Scientist: The target is an HTH luxR-type domain-containing protein from Cyanobacteriota.

Target sequence: MALNTSNDFLLSVLEGLVDGILLVSPNGELMFANSAATQLCQKLNPKEHYPIEVWRSCEALIESREWYGDRPLVIESELQIEDHQTYRIRVQWLQLDEPCLLVRLEDQQRSLQSLAVTEAKKFGLTPREAEVWFLKRCNLSRKEIAARLFITIDTVKKHLGNIQSKRQAHQESWC

Starting minibinder: SNETQIMIALFRTAIELGFRGLDDEEKRKWKAGFTPSLKELRAEHPKYAADYNDLIALLDRYANQ

A model of the two together, with the target as the first chain:
Amino acid sequence: MALNTSNDFLLSVLEGLVDGILLVSPNGELMFANSAATQLCQKLNPKEHYPIEVWRSCEALIESREWYGDRPLVIESELQIEDHQTYRIRVQWLQLDEPCLLVRLEDQQRSLQSLAVTEAKKFGLTPREAEVWFLKRCNLSRKEIAARLFITIDTVKKHLGNIQSKRQAHQESWC
Amino acid sequence: SNETQIMIALFRTAIELGFRGLDDEEKRKWKAGFTPSLKELRAEHPKYAADYNDLIALLDRYANQ
């Protein structure tokens, strides 16, 4: 066990990530997936190792190598599931003796949630204002926010107005 | 080796993704847990010492944001 302590630590870190990581060979074979990637891929396409959108991004990178050679390139695309839930797909070459593709599946909603929590604290938002702000950052319309939170559109507008006032006051205070 | 290069790339990715949503205390604990393992690997793989130094610097940068 002590002989593989560093590998065990790396695996522990990778399995603890919220975002998905895949290693894919140039011919499409899955070489590695952490738990987050496995769960997402199984949810989206239970009969395959990963969704076609992931492979299309890999293909785009493989094709670009034919035109750009060894230039470091990251292909970005989005995987939209439903109800404004999106993942950012980032694919890049690992320049190894046996090259492979590193795929990152980044949960856009989790990233926006973390940013919204930080902003809510920074601006002194109430808990309800923080919920409205998170959904606004997810690009939900006022009607969609109202439906999601079980409040009226007028109440959403009031919260957004209060949020804007607090943002404006914060900016003026720190000038 | 190819395996070591893969490990370095995965460590870089883990650092870039692992700090998302952490407060300052959580970032400090994450850095404190991660740094000794990277230093041990640097000592075990002197051919890749520069790569591990880059990872340690990256870890420090993300922990201080």

Colleague: All structures and binding changes here are computed predictions, not measurements.

Scientist: The binder's loop residue R20 forms a salt bridge with target D19 and hydrogen bonds with S111 and the D107 backbone. Does R20K send binding up, down, or leave it flat?

Colleague: Flat, by prediction. The binder shifts, and lysine pairs with target D19 and E106, which may offset the lost hydrogen bonds. R20 stays.

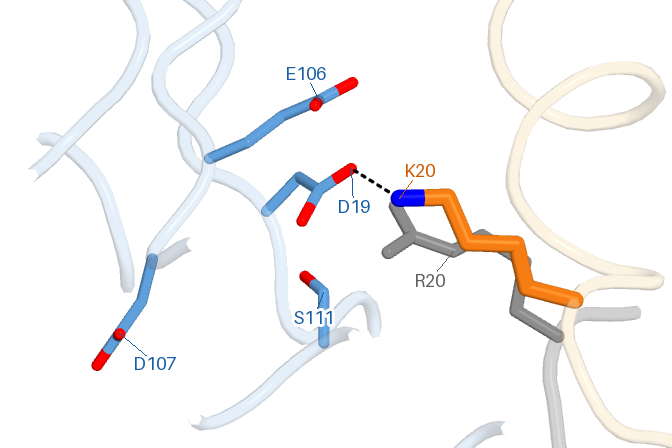
R20K near target D19, E106, D107 and S111, with the old side chain gray, the new orange and target residues blue. Each close-up shows one of several predicted models, with close polar atoms joined by dashes; the description keeps to bonds found in a majority of the models.

Scientist: After R20H at that same position, how well does it bind?

Colleague: Probably about as well as before, in the model. The binder repositions and histidine finds no lasting contact, suggesting that the salt bridge is dispensable.

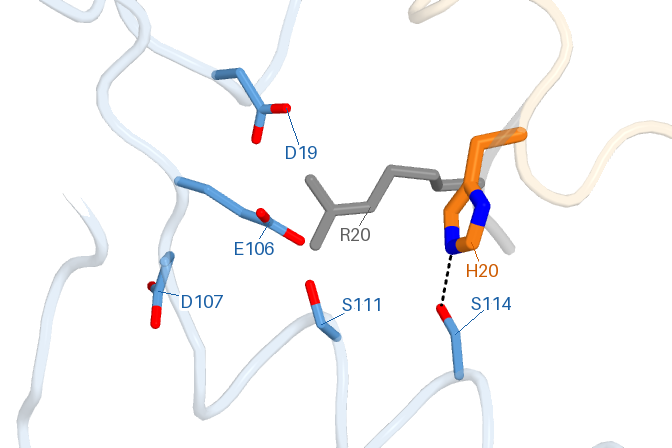
R20H with target D19, E106, D107, S111 and S114.

Scientist: F34, in binder helix 2, rests against target F9 and V13. Is the F34V mutant stronger or weaker than the baseline?

Colleague: Neither; predicted binding is equivalent. The smaller valine loses V13 but keeps a hydrophobic contact with F9, which may suffice.

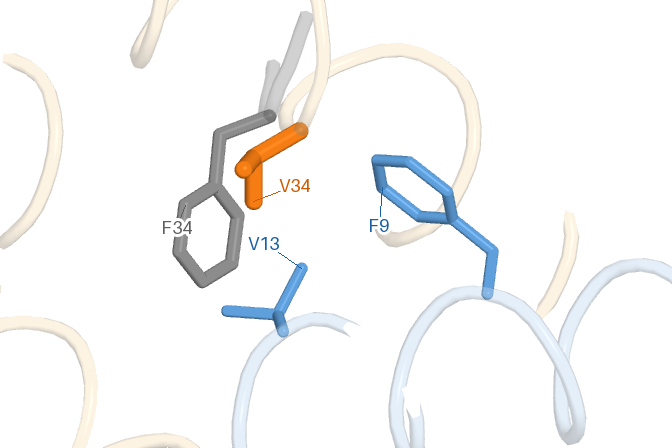
F34V with target F9 and V13.

Scientist: Binder L17, in helix 1, contacts the target's L17, D19, I21 and E106. True or false: L17N weakens binding.

Colleague: False; modelled binding barely moves. In a shifted pose, asparagine hydrogen-bonds to target R104, which loses its contacts with binder T13 and E16. Gains and losses may cancel, and the starting design remains the baseline.

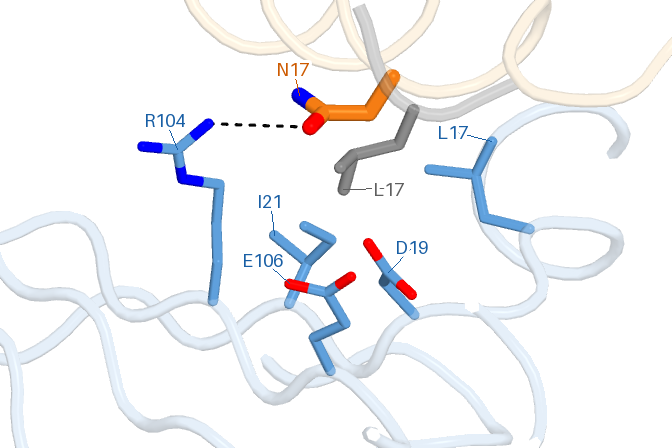
L17N with target L17, D19, I21, R104 and E106.

Scientist: W30, in binder helix 2, leans on target V13. Is it true that W30L binds more poorly?

Colleague: No, it is predicted to bind more strongly and becomes the baseline. Leucine meets target F9 as the binder resettles. Some contacts go, but binder L10 reaches target F32, and binder Q5 bonds to the target's D97 backbone. Removing the bulky ring may let the helices seat better.

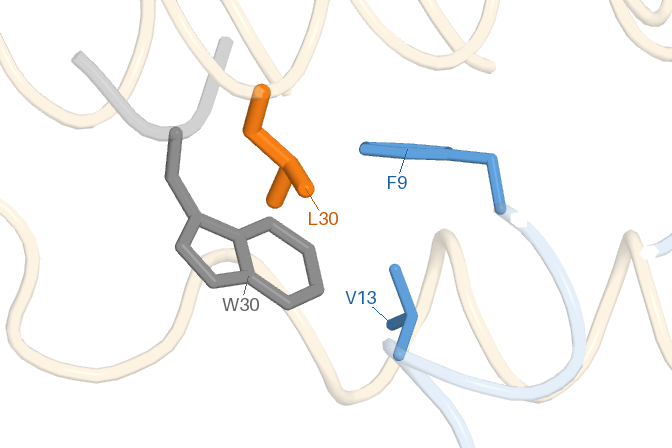
W30L with target F9 and V13.

Scientist: Binder F11, in helix 1, now touches target L10. Up, down, or flat for F11Y?

Colleague: The prediction is flat, so F11 stays. Tyrosine keeps that contact and adds a hydrogen bond to target N7, perhaps only repaying the cost of taking its hydroxyl out of water.

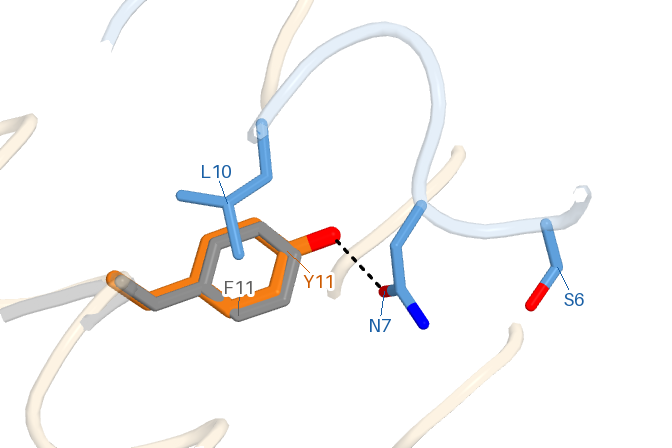
F11Y with target S6, N7 and L10.

Scientist: In this baseline, binder R20 pairs with target D19 but lies near the target's positive R104. How does binding fare after R20Q?

Colleague: It is expected to stay about the same. Glutamine only grazes R104. Removing the charge gives up both an attraction and a repulsion, which may balance.

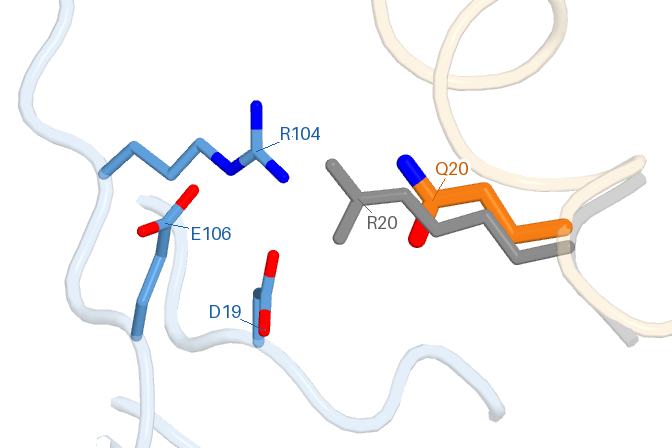
R20Q with target D19, R104 and E106.

Scientist: A9, in binder helix 1, sits against L94 on a target strand. Does A9K make a stronger binder or a weaker one?

Colleague: A far weaker one, by prediction. No reliable bound arrangement emerges, so its contacts are unknown. A long, charged lysine plausibly fits badly where a methyl group meets a hydrophobic surface.

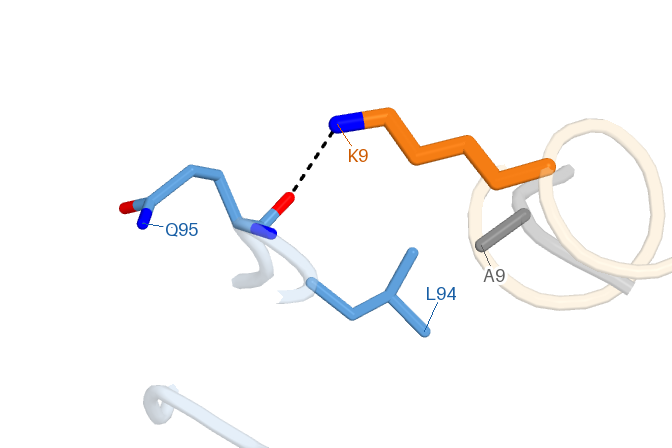
A9K with target L94 and Q95.

Scientist: Binder G18, in helix 1, just brushes target V13 and L17. True or false: G18A weakens binding.

Colleague: False; computed binding hardly changes, and glycine stays. Alanine touches both just as lightly, while binder A14 loses contact with target V13. The extra methyl seems to add little useful packing.

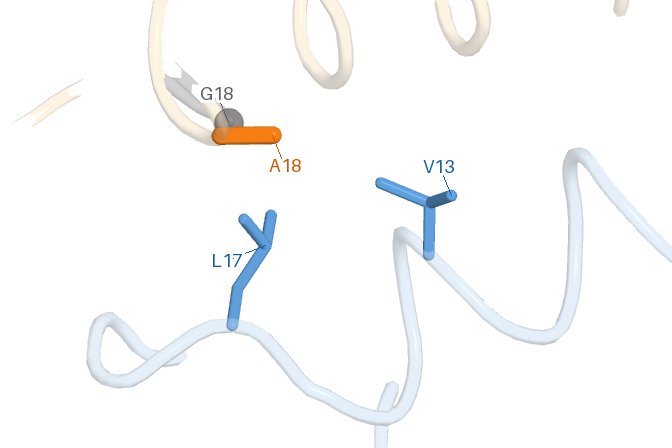
G18A with target V13 and L17.

Scientist: M7, in binder helix 1, lies against target M1, N7 and L10. Would you expect M7T to bind more poorly?

Colleague: No, it is predicted to bind more strongly, and joins W30L in the baseline. Threonine only skims target N7 and L10, so the contacts don't explain the gain.

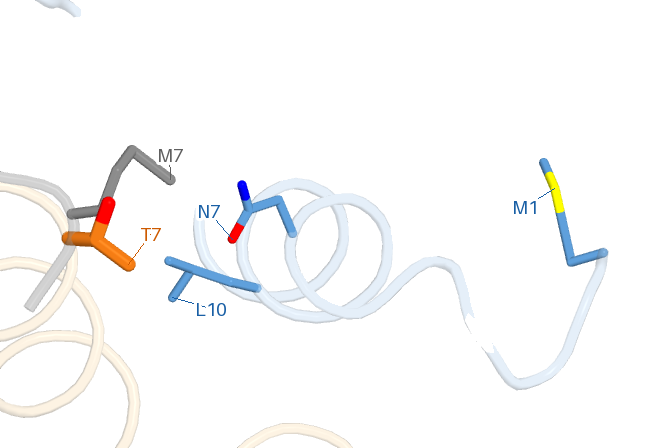
M7T with target M1, N7 and L10.

Scientist: Binder A14, also in helix 1, nestles against V13 and L14 on the target's helix. Up, down, or flat for A14L?

Colleague: Far down in the prediction, with no dependable placement of the binder. The helices probably approach too closely here to admit leucine, hydrophobic though it is.

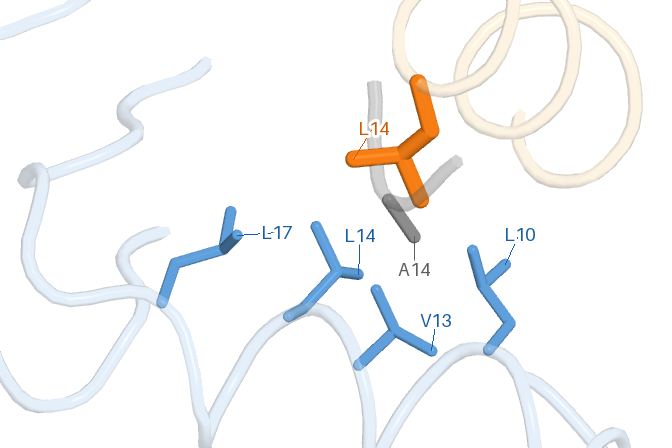
A14L with target L10, V13, L14 and L17.

Scientist: Binder R20 now forms salt bridges with target D19 and E106. How well does R20K bind in this background?

Colleague: Probably about as well as the baseline, the model says, so arginine stays. Lysine keeps D19 but sits near the like charge of target R104. This loop position seems tolerant of different side chains.

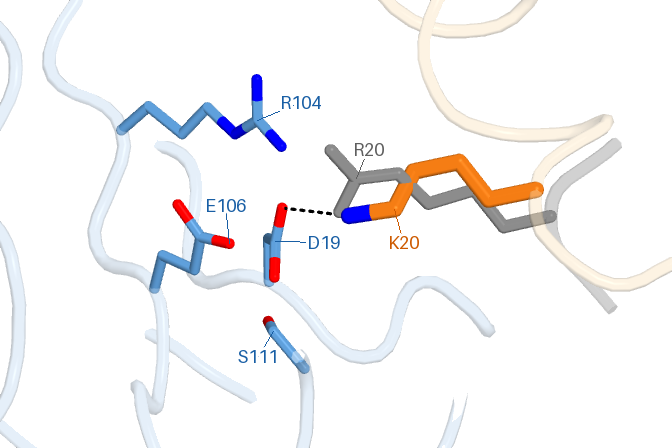
R20K with target D19, R104, E106 and S111.

Scientist: L41, in binder helix 2, contacts target S6. Which describes the L41N mutant, stronger or weaker?

Colleague: Stronger, as modelled, and the substitution is carried forward with W30L+M7T. Asparagine hydrogen-bonds to target N7. An amide likely suits this polar end of the target helix better than leucine does.

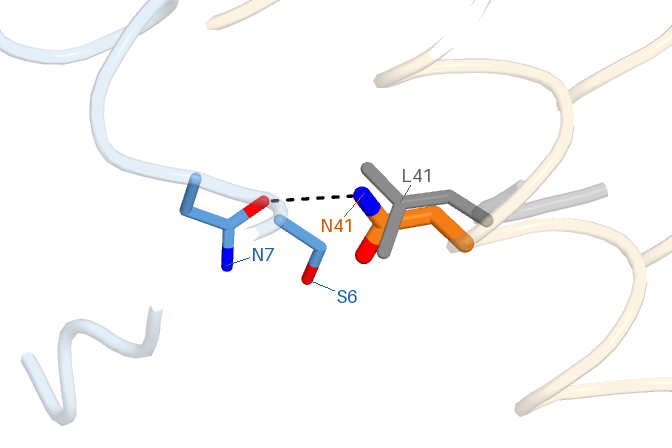
L41N with target S6 and N7.

Scientist: Binder S37, a turn earlier, now hydrogen-bonds to the backbone of target S6. True or false: S37A weakens binding.

Colleague: False; predicted binding is much the same, and serine stays. Alanine gives up the bond and lightly touches target F9, so that bond apparently contributes little.

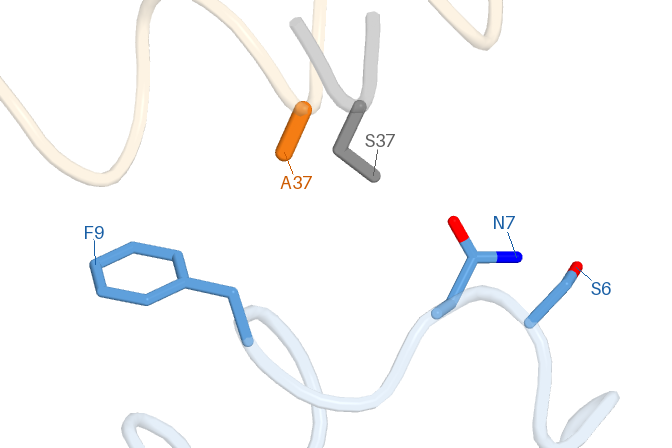
S37A with target S6, N7 and F9.

Scientist: G33, in binder helix 2, makes only glancing contact with target F9. In your opinion, does G33W bind more poorly than the baseline?

Colleague: Yes, far more poorly by prediction. Tryptophan does pack against F9, so the contacts alone don't explain the drop. Its bulk may be hard to accommodate where binder L30 and F34 already meet that ring.

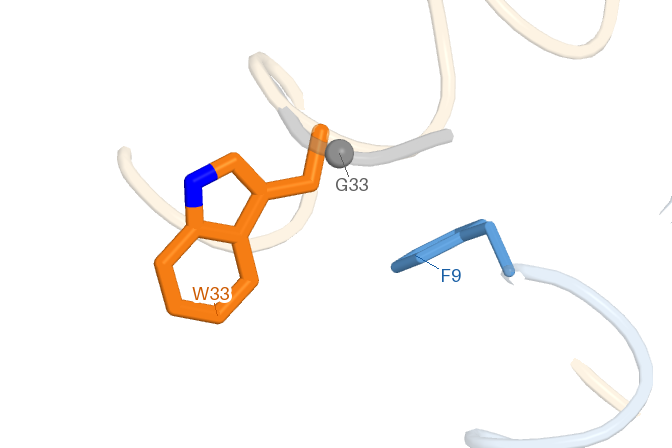
G33W with target F9.

Scientist: N2, at the start of binder helix 1, touches target E98 and hydrogen-bonds to its backbone. Up, down, or flat for N2Q?

Colleague: Flat, as computed. The longer glutamine keeps both interactions and reaches target L96, while binder L10 loses target L10. Either amide seems to serve, and N2 stays.

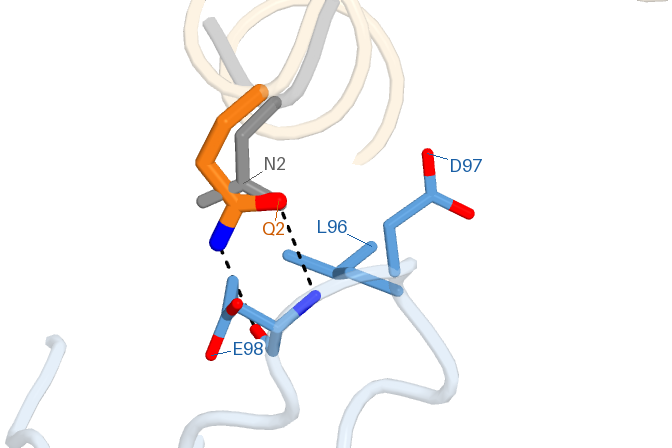
N2Q with target L96, D97 and E98.

Scientist: Which design ranks best overall?

Colleague: M7T+W30L+L41N, which has a confidently modelled interface and is predicted to bind far better than the start.

Its sequence: SNETQITIALFRTAIELGFRGLDDEEKRKLKAGFTPSLKENRAEHPKYAADYNDLIALLDRYANQ

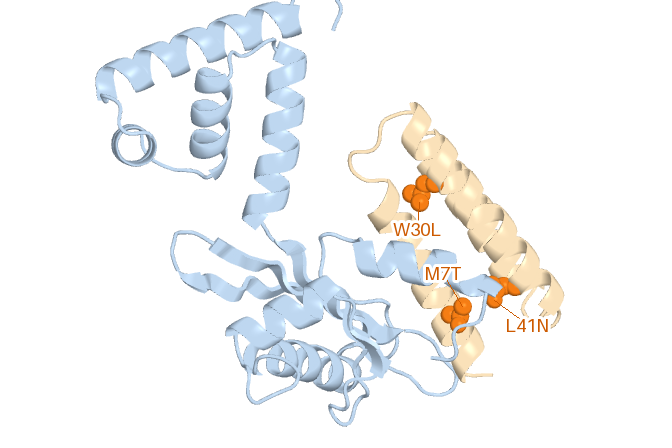
The whole final complex, with the target pale blue, the binder pale orange and side chains that differ from the start as orange spheres.

Scientist: What does this target want from a binder?

Colleague: The predictions favor a closely fitted hydrophobic core with polar edges. On binder helix 1, I6, A9 and T13 cover target L96, L94 and I21, while binder L10 reaches target L10, L14, L23 and F32. On helix 2, L30 and F34 meet target F9, with leucine preferred to tryptophan at 30 and valine tolerated at 34.

At the edges, binder amides at 2 and 5 bond to the backbone of the target's D97–E98 loop. The predictions also favor asparagine at 41, facing target N7, and threonine over methionine at 7. Binder position 20 needs no particular charge among the residues tried, and an added hydrogen bond does not always help.

Above all, they favor keeping binder positions 9, 14 and 33 small, avoiding lysine at 9, leucine at 14 and tryptophan at 33.